Mutations at the interface of a nanobody with L-2-amino-thiazoline-4-carboxylic acid hydrolase

The target was L-2-amino-thiazoline-4-carboxylic acid hydrolase from Bacillota, possibly a single domain of the enzyme, with the sequence: MKYNLSAKSYQLIFLVLLKKYYKNNLPTRNFNEIKKKIKKYYREMVERTPGIGGNSLESNLVAGCFFFAMAKADEEMTPELMNDIIDQSIQSNLMQKAHEGQKKKGTLFSDKVQDQKVLESQKSKTSKYEMDWVFDYQKGKQEFYCTYTKCGLCILAKKEHMETYLPCLCRMDYQTYEMVGAKLIRNHTLAKGDSCCDFHVVRKK

The starting binder was a 113-residue nanobody (VHH): DVQLVESGGGLVQPGGSLRLSCAASESNLGDAIMAWYRQGPGEQRELVAVIFPDDTTLYADSVKGRFTISRDNAKNMVYLLMSNLRPEDTAVYYCNRLFDGPWGQGTQVTVSS

In silico complex, binder last:
């Protein structure tokens, strides 16, 4: 993938949130040194990661590169620390305000968005891209089902030897849906070695 | 749905300038990370400029030094000032929240000699 404006924007968002976290919770770590490593490793990882033709899921690869670069840059990183960083970042005013409109409107559950997801799921079955997701999408009223049989983040984690941290990104899906007024129900993940990720997403009242 | 309305496009000669506007009627843009995108003929849509709630700005290398993103929170408006326009800047321009969809109709910018 190219280290373009999209990738740089993700990097700036996450570094702002990460700086605040380290200042408040890990003041003895040299964040300036860690930040320099993150910037280097993230750019290199983005550039070596194959793209998926600019589809809507490419942003998940771009974000995944940041979290894996963060884990490479801080040698004292653990899955527990990464989970806490994610939890506090999602609760930030910046992230909450960014999703407030979607939460109120239930945009994820609109016919327009769900119809587009059905089309994307059909295209996913014939995707030529190594890093692409493959999924089935079923529309619903105030809910939907999305079943993944191939996950680009699983492939990225394997390529980067970051499988230990992949569950942190899978866990983040719960909070991501909560931010937009939804609840994720999921019993299986490809990350655990199951045959699929079985998303059932329900709009909260 | 939040509706964002782009305006200010038109036909301009190379080296000319245009100011694009983005208005929202129903939501506060001041707390959002706002962006301008463009899609040229036969091209994929690309991100060209980003503005953060603290007014930090980022630009694509192809437009850096020529384009300026700004906003007016009192009017709930986002702007793209385009200077020194080139034929390759010809595109439909879209305003949106960063990494958000769906897309509006956009505003056409045509740069021709």
């Amino acid at each position: 993938m190219k280290y373009n404006l999209s990738a740089k924007s993700y990097q700036l968002i996450f570094l702002v949130l990460l700086k605040k976290y380290y200042k408040n919770n890990l003041p003895t770590r040299n964040f300036n040194e860690i930040k320099k490593k993150i910037k280097k490793y993230y750019r290199e990882m983005v550039e070596r990661t194959p793209g998926i033709g600019g589809n809507s899921l490419e942003s998940n690869l771009v974000a995944g590169c940041f979290f894996f670069a963060m884990a490479k840059a801080d040698e004292e990183m653990t899955p527990e620390l990464m989970n806490d960083i994610i939890d506090q970042s999602i609760q930030s005013n910046l992230m909450q305000k960014a999703h407030e409109g979607q939460k109120k409107k239930g945009t994820l559950f609109s016919d327009k968005v769900q119809d587009q997801k059905v089309l994307e799921s059909q295209k996913s079955k014939t995707s030529k891209y190594e890093m692409d997701w493959v999924f089935d999408y079923q529309k619903g009223k105030q809910e939907f089902y999305c079943t993944y049989t191939k996950c680009g983040l699983c492939i990225l984690a394997k390529k980067e030897h970051m499988e230990t941290y992949l569950p942190c990104l899978c866990r983040m899906d719960y909070q991501t849906y909560e931010m937009v007024g939804a609840k994720l129900i999921r019993n299986h993940t490809l990350a655990k070695g199951d045959s699929c990720c079985d998303f059932h997403v329900v709009r909260k009242k | 749905d939040v509706q964002l309305v782009e305006s200010g496009g038109g036909l301009v000669q190379p080296g000319g300038s245009l100011r694009l506007s983005c208005a929202a009627s129903e939501s506060n843009l001041g707390d959002a990370i706002m962006a301008w995108y463009r899609q040229g003929p036969g091209e994929q849509r690309e991100l060209v400029a980003v503005i953060f709630p603290d007014d930090t700005t980022l630009y694509a290398d192809s437009v850096k030094g020529r384009f300026t993103i700004s906003r007016d929170n009192a009017k709930n408006m986002v702007y793209l000032l385009m200077s020194n326009l080139r034929p390759e800047d010809t595109a439909v321009y879209y305003c949106n929240r960063l990494f958000d969809g769906p897309w509006g109709q956009g505003t056409q910018v045509t740069v021709s000699s």

The site was mostly helical, comprising target residues from L5 to I13 and from L94 to V113, together with a loop at G53 and G54. In the starting model, the binder's L47, V50, F52, L58 and F99 lay against the first stretch, and its D61 formed a salt bridge with target K8. Binder D31, I33 and P53 reached L94 or K97 in the second stretch. Residues are numbered sequentially along each chain, without an antibody numbering scheme.

All structures and outcomes here were computed predictions, and none was measured in a laboratory. Each mutant was made from, and compared with, the best design up to that point, called the parent.

1. V50T in CDR2 and F99H in CDR3 were together predicted to be damaging. In the parent, binder V50 packed against target L5 and binder F99 against target Y10. The mutant could not be placed on the target with confidence, so its contacts were unknown. Both mutations made a hydrophobic contact residue more polar, which may have suited these surfaces poorly, but their effects could not be separated.

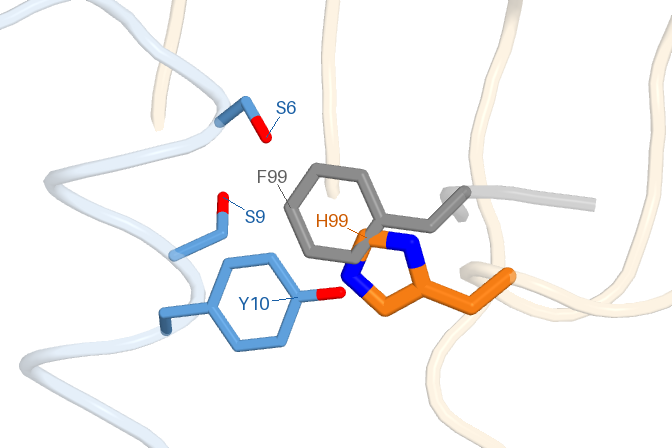
Binder mutation F99H beside target S6, S9 and Y10, with the old side chain in gray, the new one in orange and target residues in blue. Throughout, dashed lines are the polar contacts of just the one model drawn; only those that persist from model to model count as bonds in the text.

2. With V50Y alone, the modelled interface deteriorated. No reliable binding arrangement emerged. Tyrosine is much larger than valine and carries a hydroxyl, so the space beside target L5 may be better suited to a compact, nonpolar side chain.

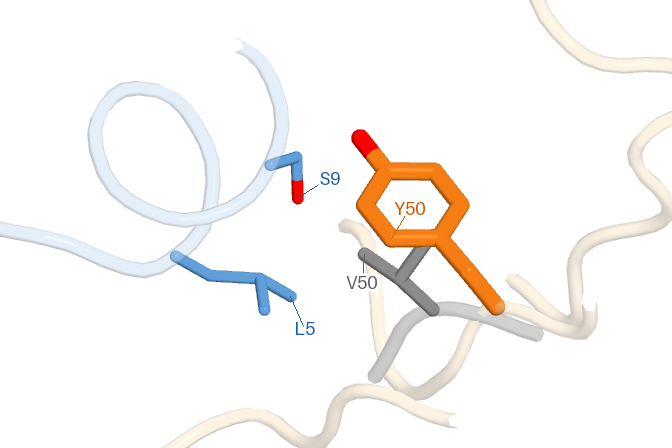
Binder mutation V50Y with target L5 and S9.

3. The combination of T56L in CDR2 and F99V was predicted to be damaging. Binder T56 had only grazed target L12, whereas F99 had rested on target Y10. Again the mutant's position was uncertain. Valine lacks the reach and flat face of phenylalanine, a plausible cause, although T56L could also have contributed.

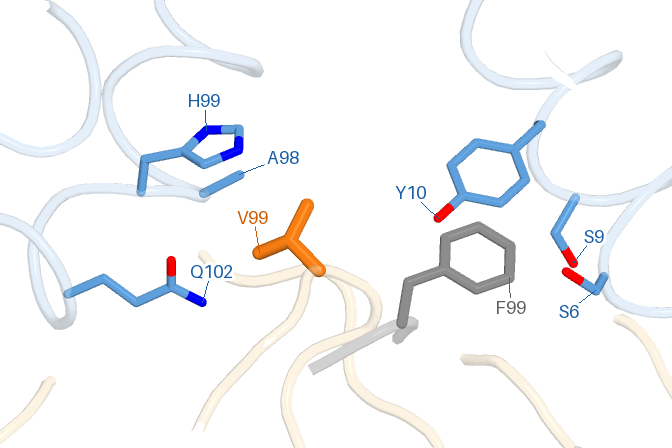
Binder mutation F99V with target S6, S9, Y10, A98, H99 and Q102.

4. F52Y and L58Q, both in CDR2, were predicted to be advantageous as a pair. Binder Y52 packed against target L12 and I13, as the phenylalanine had. Binder Q58 kept the leucine's contacts with target L5 and L12, gave up that with S9, and formed a hydrogen bond to the backbone of K8. Glutamine can lay its methylene groups against leucines while offering its amide to a polar partner, which may explain the fit, but this mutant isolated neither mutation. It became the parent.

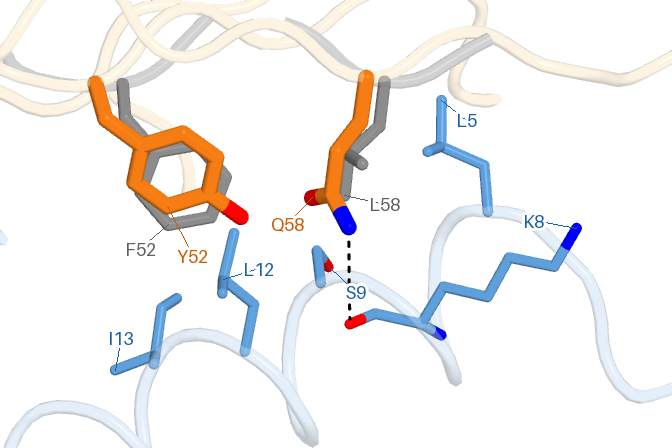
Binder mutations L58Q and F52Y with target L5, K8, S9, L12 and I13.

5. The modelled interface improved with G101L in CDR3. The binder's glycine had made marginal contact with target Q102, and the leucine lightly touched both Q102 and T107. Such faint contacts did little to explain the gain, though a side chain here might have begun to fill open space or restricted a flexible loop. G101L was carried forward alongside F52Y and L58Q.

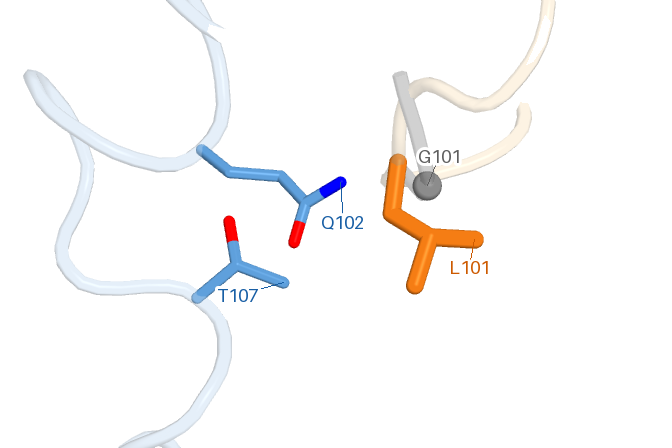
Binder mutation G101L with target Q102 and T107.

6. Q58W was predicted to be severely damaging. The parent's glutamine lay against target L5 and L12, whereas the tryptophan mutant had no dependable placement on the target. A rigid indole was probably too bulky to sit against this part of the helix.

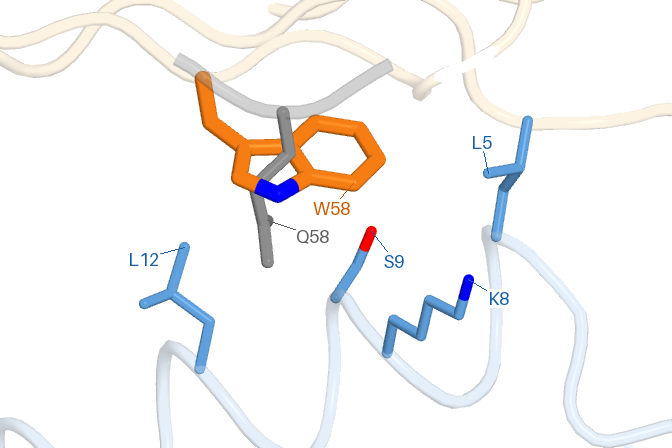
Binder mutation Q58W with target L5, K8, S9 and L12.

7. After L98T in CDR3, the modelled interface deteriorated sharply. Binder L98 had brushed target S9, I13 and A98, and the threonine retained only the light contact with A98. Elsewhere, binder Y52 gained a hydrogen bond to target S9 and binder F99 packed against target A98. These contacts did not account for so large a decline. The leucine may have supported the shape of CDR3 or filled space that the shorter, more polar threonine could not.

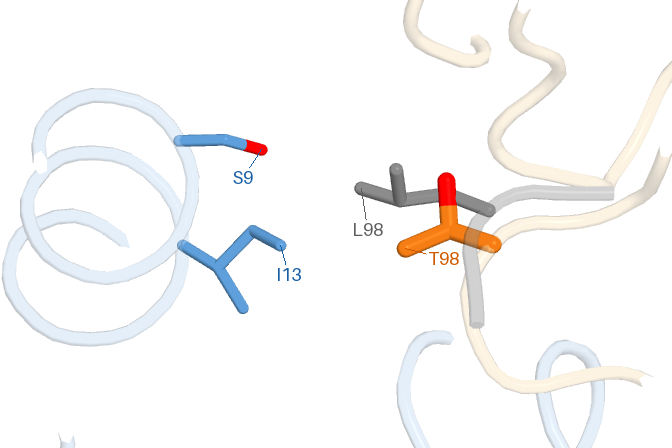
Binder mutation L98T with target S9 and I13.

8. Y52F and L101G, each restoring a starting residue, were together predicted to be highly damaging. The binder shifted on the target. Its F52 contacted target V16 and L94 as well as L12 and I13, while its G101 made no consistent contact. Binder Y37, V50 and P53 gained packing against target L5, L12 and L94, respectively. However, binder I33 left target L94, L47 left target L5, and Q44 lost its hydrogen bond to the backbone of target G53. The new contacts evidently did not compensate. The result agreed with the earlier gain from G101L, but left the role of the tyrosine hydroxyl unresolved.

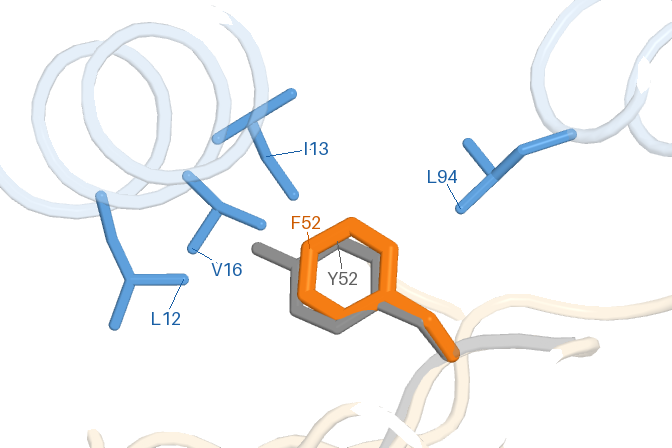
Binder mutation Y52F with target L12, I13, V16 and L94, with the old binder superimposed on the new pose.

9. The single reversion Q58L was predicted to be damaging. The leucine packed against target L5, K8 and L12. Binder D1 gained a salt bridge with target K105, and binder Y52 and D100 gained hydrogen bonds to the backbones of target S9 and G101, respectively. The bond from binder Q44 to target G53 was lost. This mutant isolated position 58 and showed that glutamine was preferred in this background. Its amide was a possible reason, although the bond to target K8 did not appear in every model containing Q58.

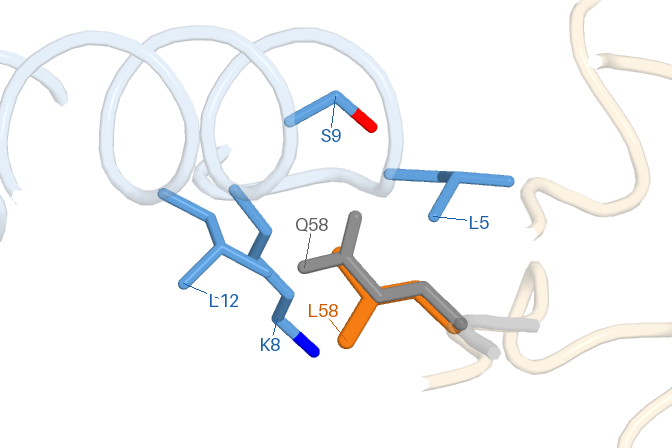
Binder mutation Q58L with target L5, K8, S9 and L12.

10. F99I caused the modelled interface to deteriorate greatly. In the parent, binder F99 packed against target Y10 and I13, and its backbone formed a hydrogen bond to target Q102. Isoleucine preserved that bond but packed against target H99 instead of Y10 and I13. Hydrophobicity alone thus appeared insufficient, and the broad phenyl ring was probably needed to cover these residues.

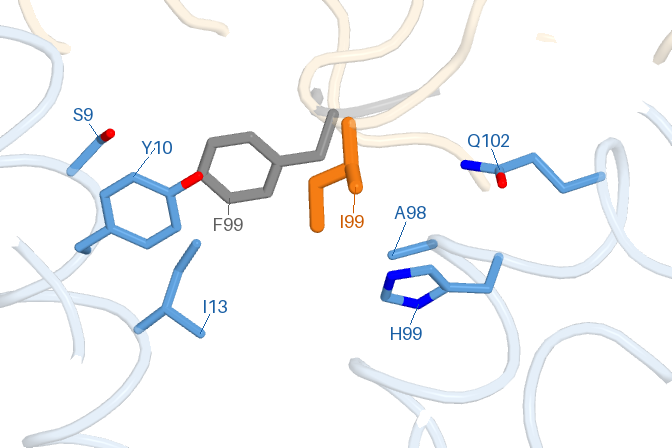
Binder mutation F99I with target S9, Y10, I13, A98, H99 and Q102.

11. Q58Y was predicted to be strongly damaging. The tyrosine kept the glutamine's contact with target L12 but not that with L5, and nearby binder Y52 lost its own packing against L12. The added ring seemed to disturb how CDR2 lay along the helix, and its hydroxyl did not make up for this.

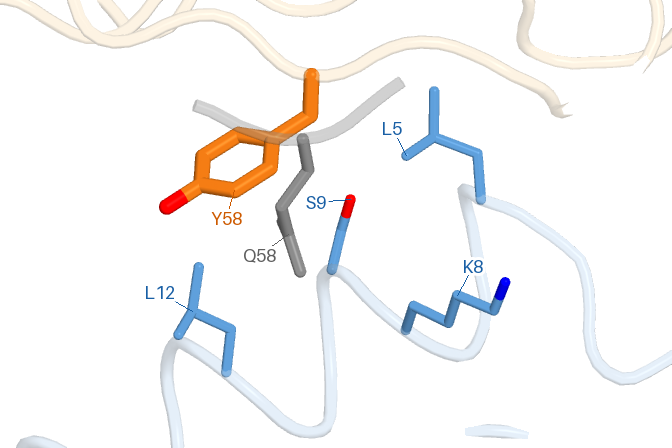
Binder mutation Q58Y with target L5, K8, S9 and L12.

12. P102L in CDR3 was predicted to be advantageous. The binder's proline had only skimmed target K105 and T107, whereas the leucine packed against T107 and K112. Its neighbours also made new contacts, binder F99 with target A98 and binder L101 with target V113. Leucine could plausibly reach the threonine methyl and the aliphatic part of the lysine, and removing proline's backbone constraint may have let the loop settle closer. This mutant became the parent.

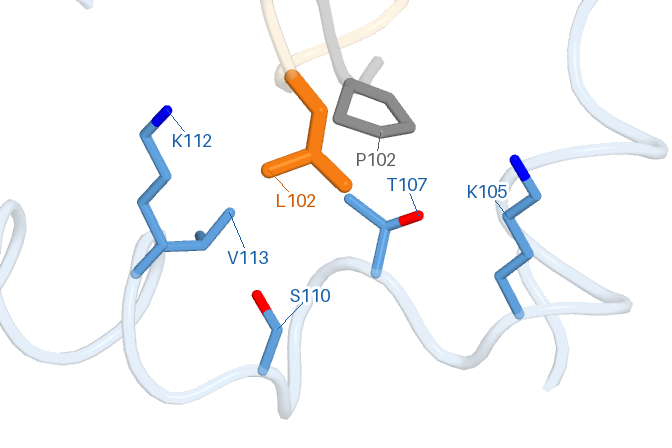
Binder mutation P102L with target K105, T107, S110, K112 and V113.

13. With Q58F, the modelled interface deteriorated substantially. The parent's glutamine contacted target L5 and L12 and donated a hydrogen bond to the K8 backbone, but phenylalanine retained only the L12 contact. Binder L47 also left target S6, while binder D31 gained packing against target K97. Taken with the tryptophan and tyrosine mutants, this suggested that aromatic bulk fitted poorly at position 58, whether or not the ring had a polar group.

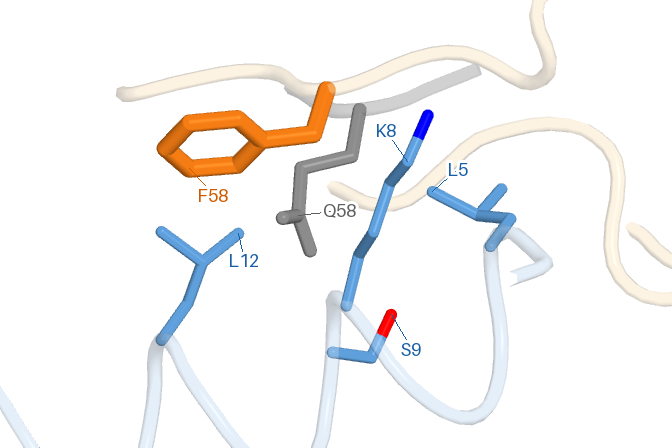
Binder mutation Q58F with target L5, K8, S9 and L12.

14. F99L was predicted to be very damaging. In this parent, binder F99 bridged both helical stretches, packing against target Y10, I13, A98 and H99. Leucine kept only the Y10 contact and the backbone hydrogen bond to target Q102. Further along CDR3, binder L101 lost target V113 and binder L102 lost target K112. The phenyl ring therefore appeared both to fill the space between the helices and to position the rest of the loop.

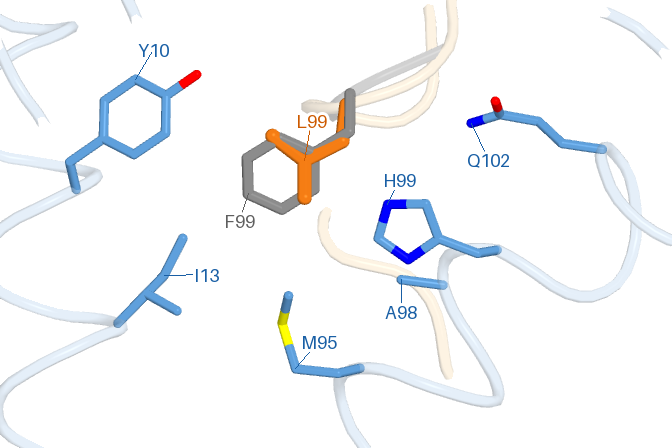
Binder mutation F99L with target Y10, I13, M95, A98, H99 and Q102.

15. L101M was predicted to be tolerated, leaving the modelled interface about as good as before. Binder L101 had packed against target T107 and V113, and methionine kept V113 while exchanging T107 for L108. This patch seemed to accept either of these similarly sized hydrophobic side chains. The parent was retained.

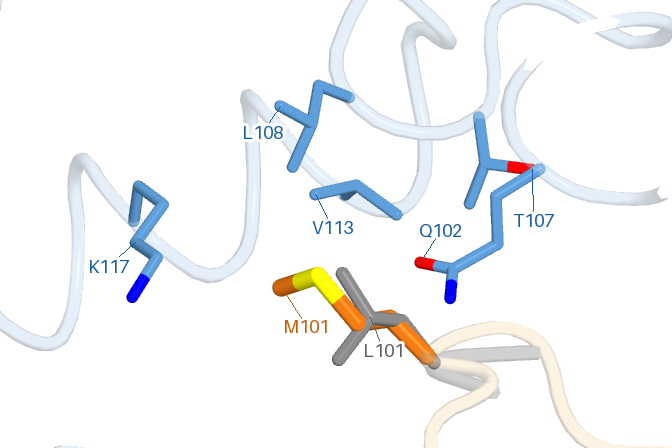
Binder mutation L101M with target Q102, T107, L108, V113 and K117.

The best design overall was mutant 12, carrying F52Y, L58Q, G101L and P102L. Its interface was predicted with confidence and was far better than that of the starting design. Its sequence was: DVQLVESGGGLVQPGGSLRLSCAASESNLGDAIMAWYRQGPGEQRELVAVIYPDDTTQYADSVKGRFTISRDNAKNMVYLLMSNLRPEDTAVYYCNRLFDLLWGQGTQVTVSS

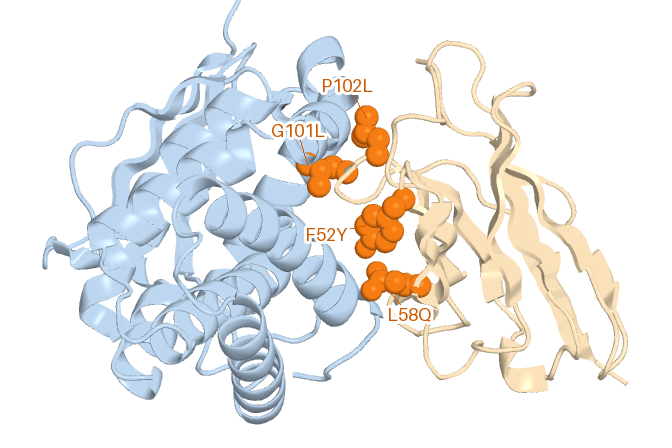
The final complex, with the target in pale blue, the binder in pale orange and side chains that differ from the start as orange spheres.

Against this target, the predictions favored a binder that covered the L5 to I13 helix with CDR2 and extended CDR3 to the helical region beyond L94. Phenylalanine was preferred at binder position 99, where it spanned target Y10, I13, A98 and H99. At position 58, the slender, polar glutamine was favored for lying against target L5 and L12 within reach of the K8 backbone. Medium-sized hydrophobic side chains suited the surface around target T107, K112 and V113, namely leucine or methionine at binder position 101 and leucine at 102.

The favored design also kept a compact valine at 50 against target L5, leucine at 98, and an aromatic ring at 52 over target L12 and I13, though tyrosine was never compared with phenylalanine there in isolation. Binder I33, Q44, L47 and D61 completed the modelled interface but were not varied. The predictions argued against aromatic residues at 58 and, less strongly, leucine there. They also disfavored tyrosine at 50, threonine at 98, and aliphatic replacements for the ring at 99.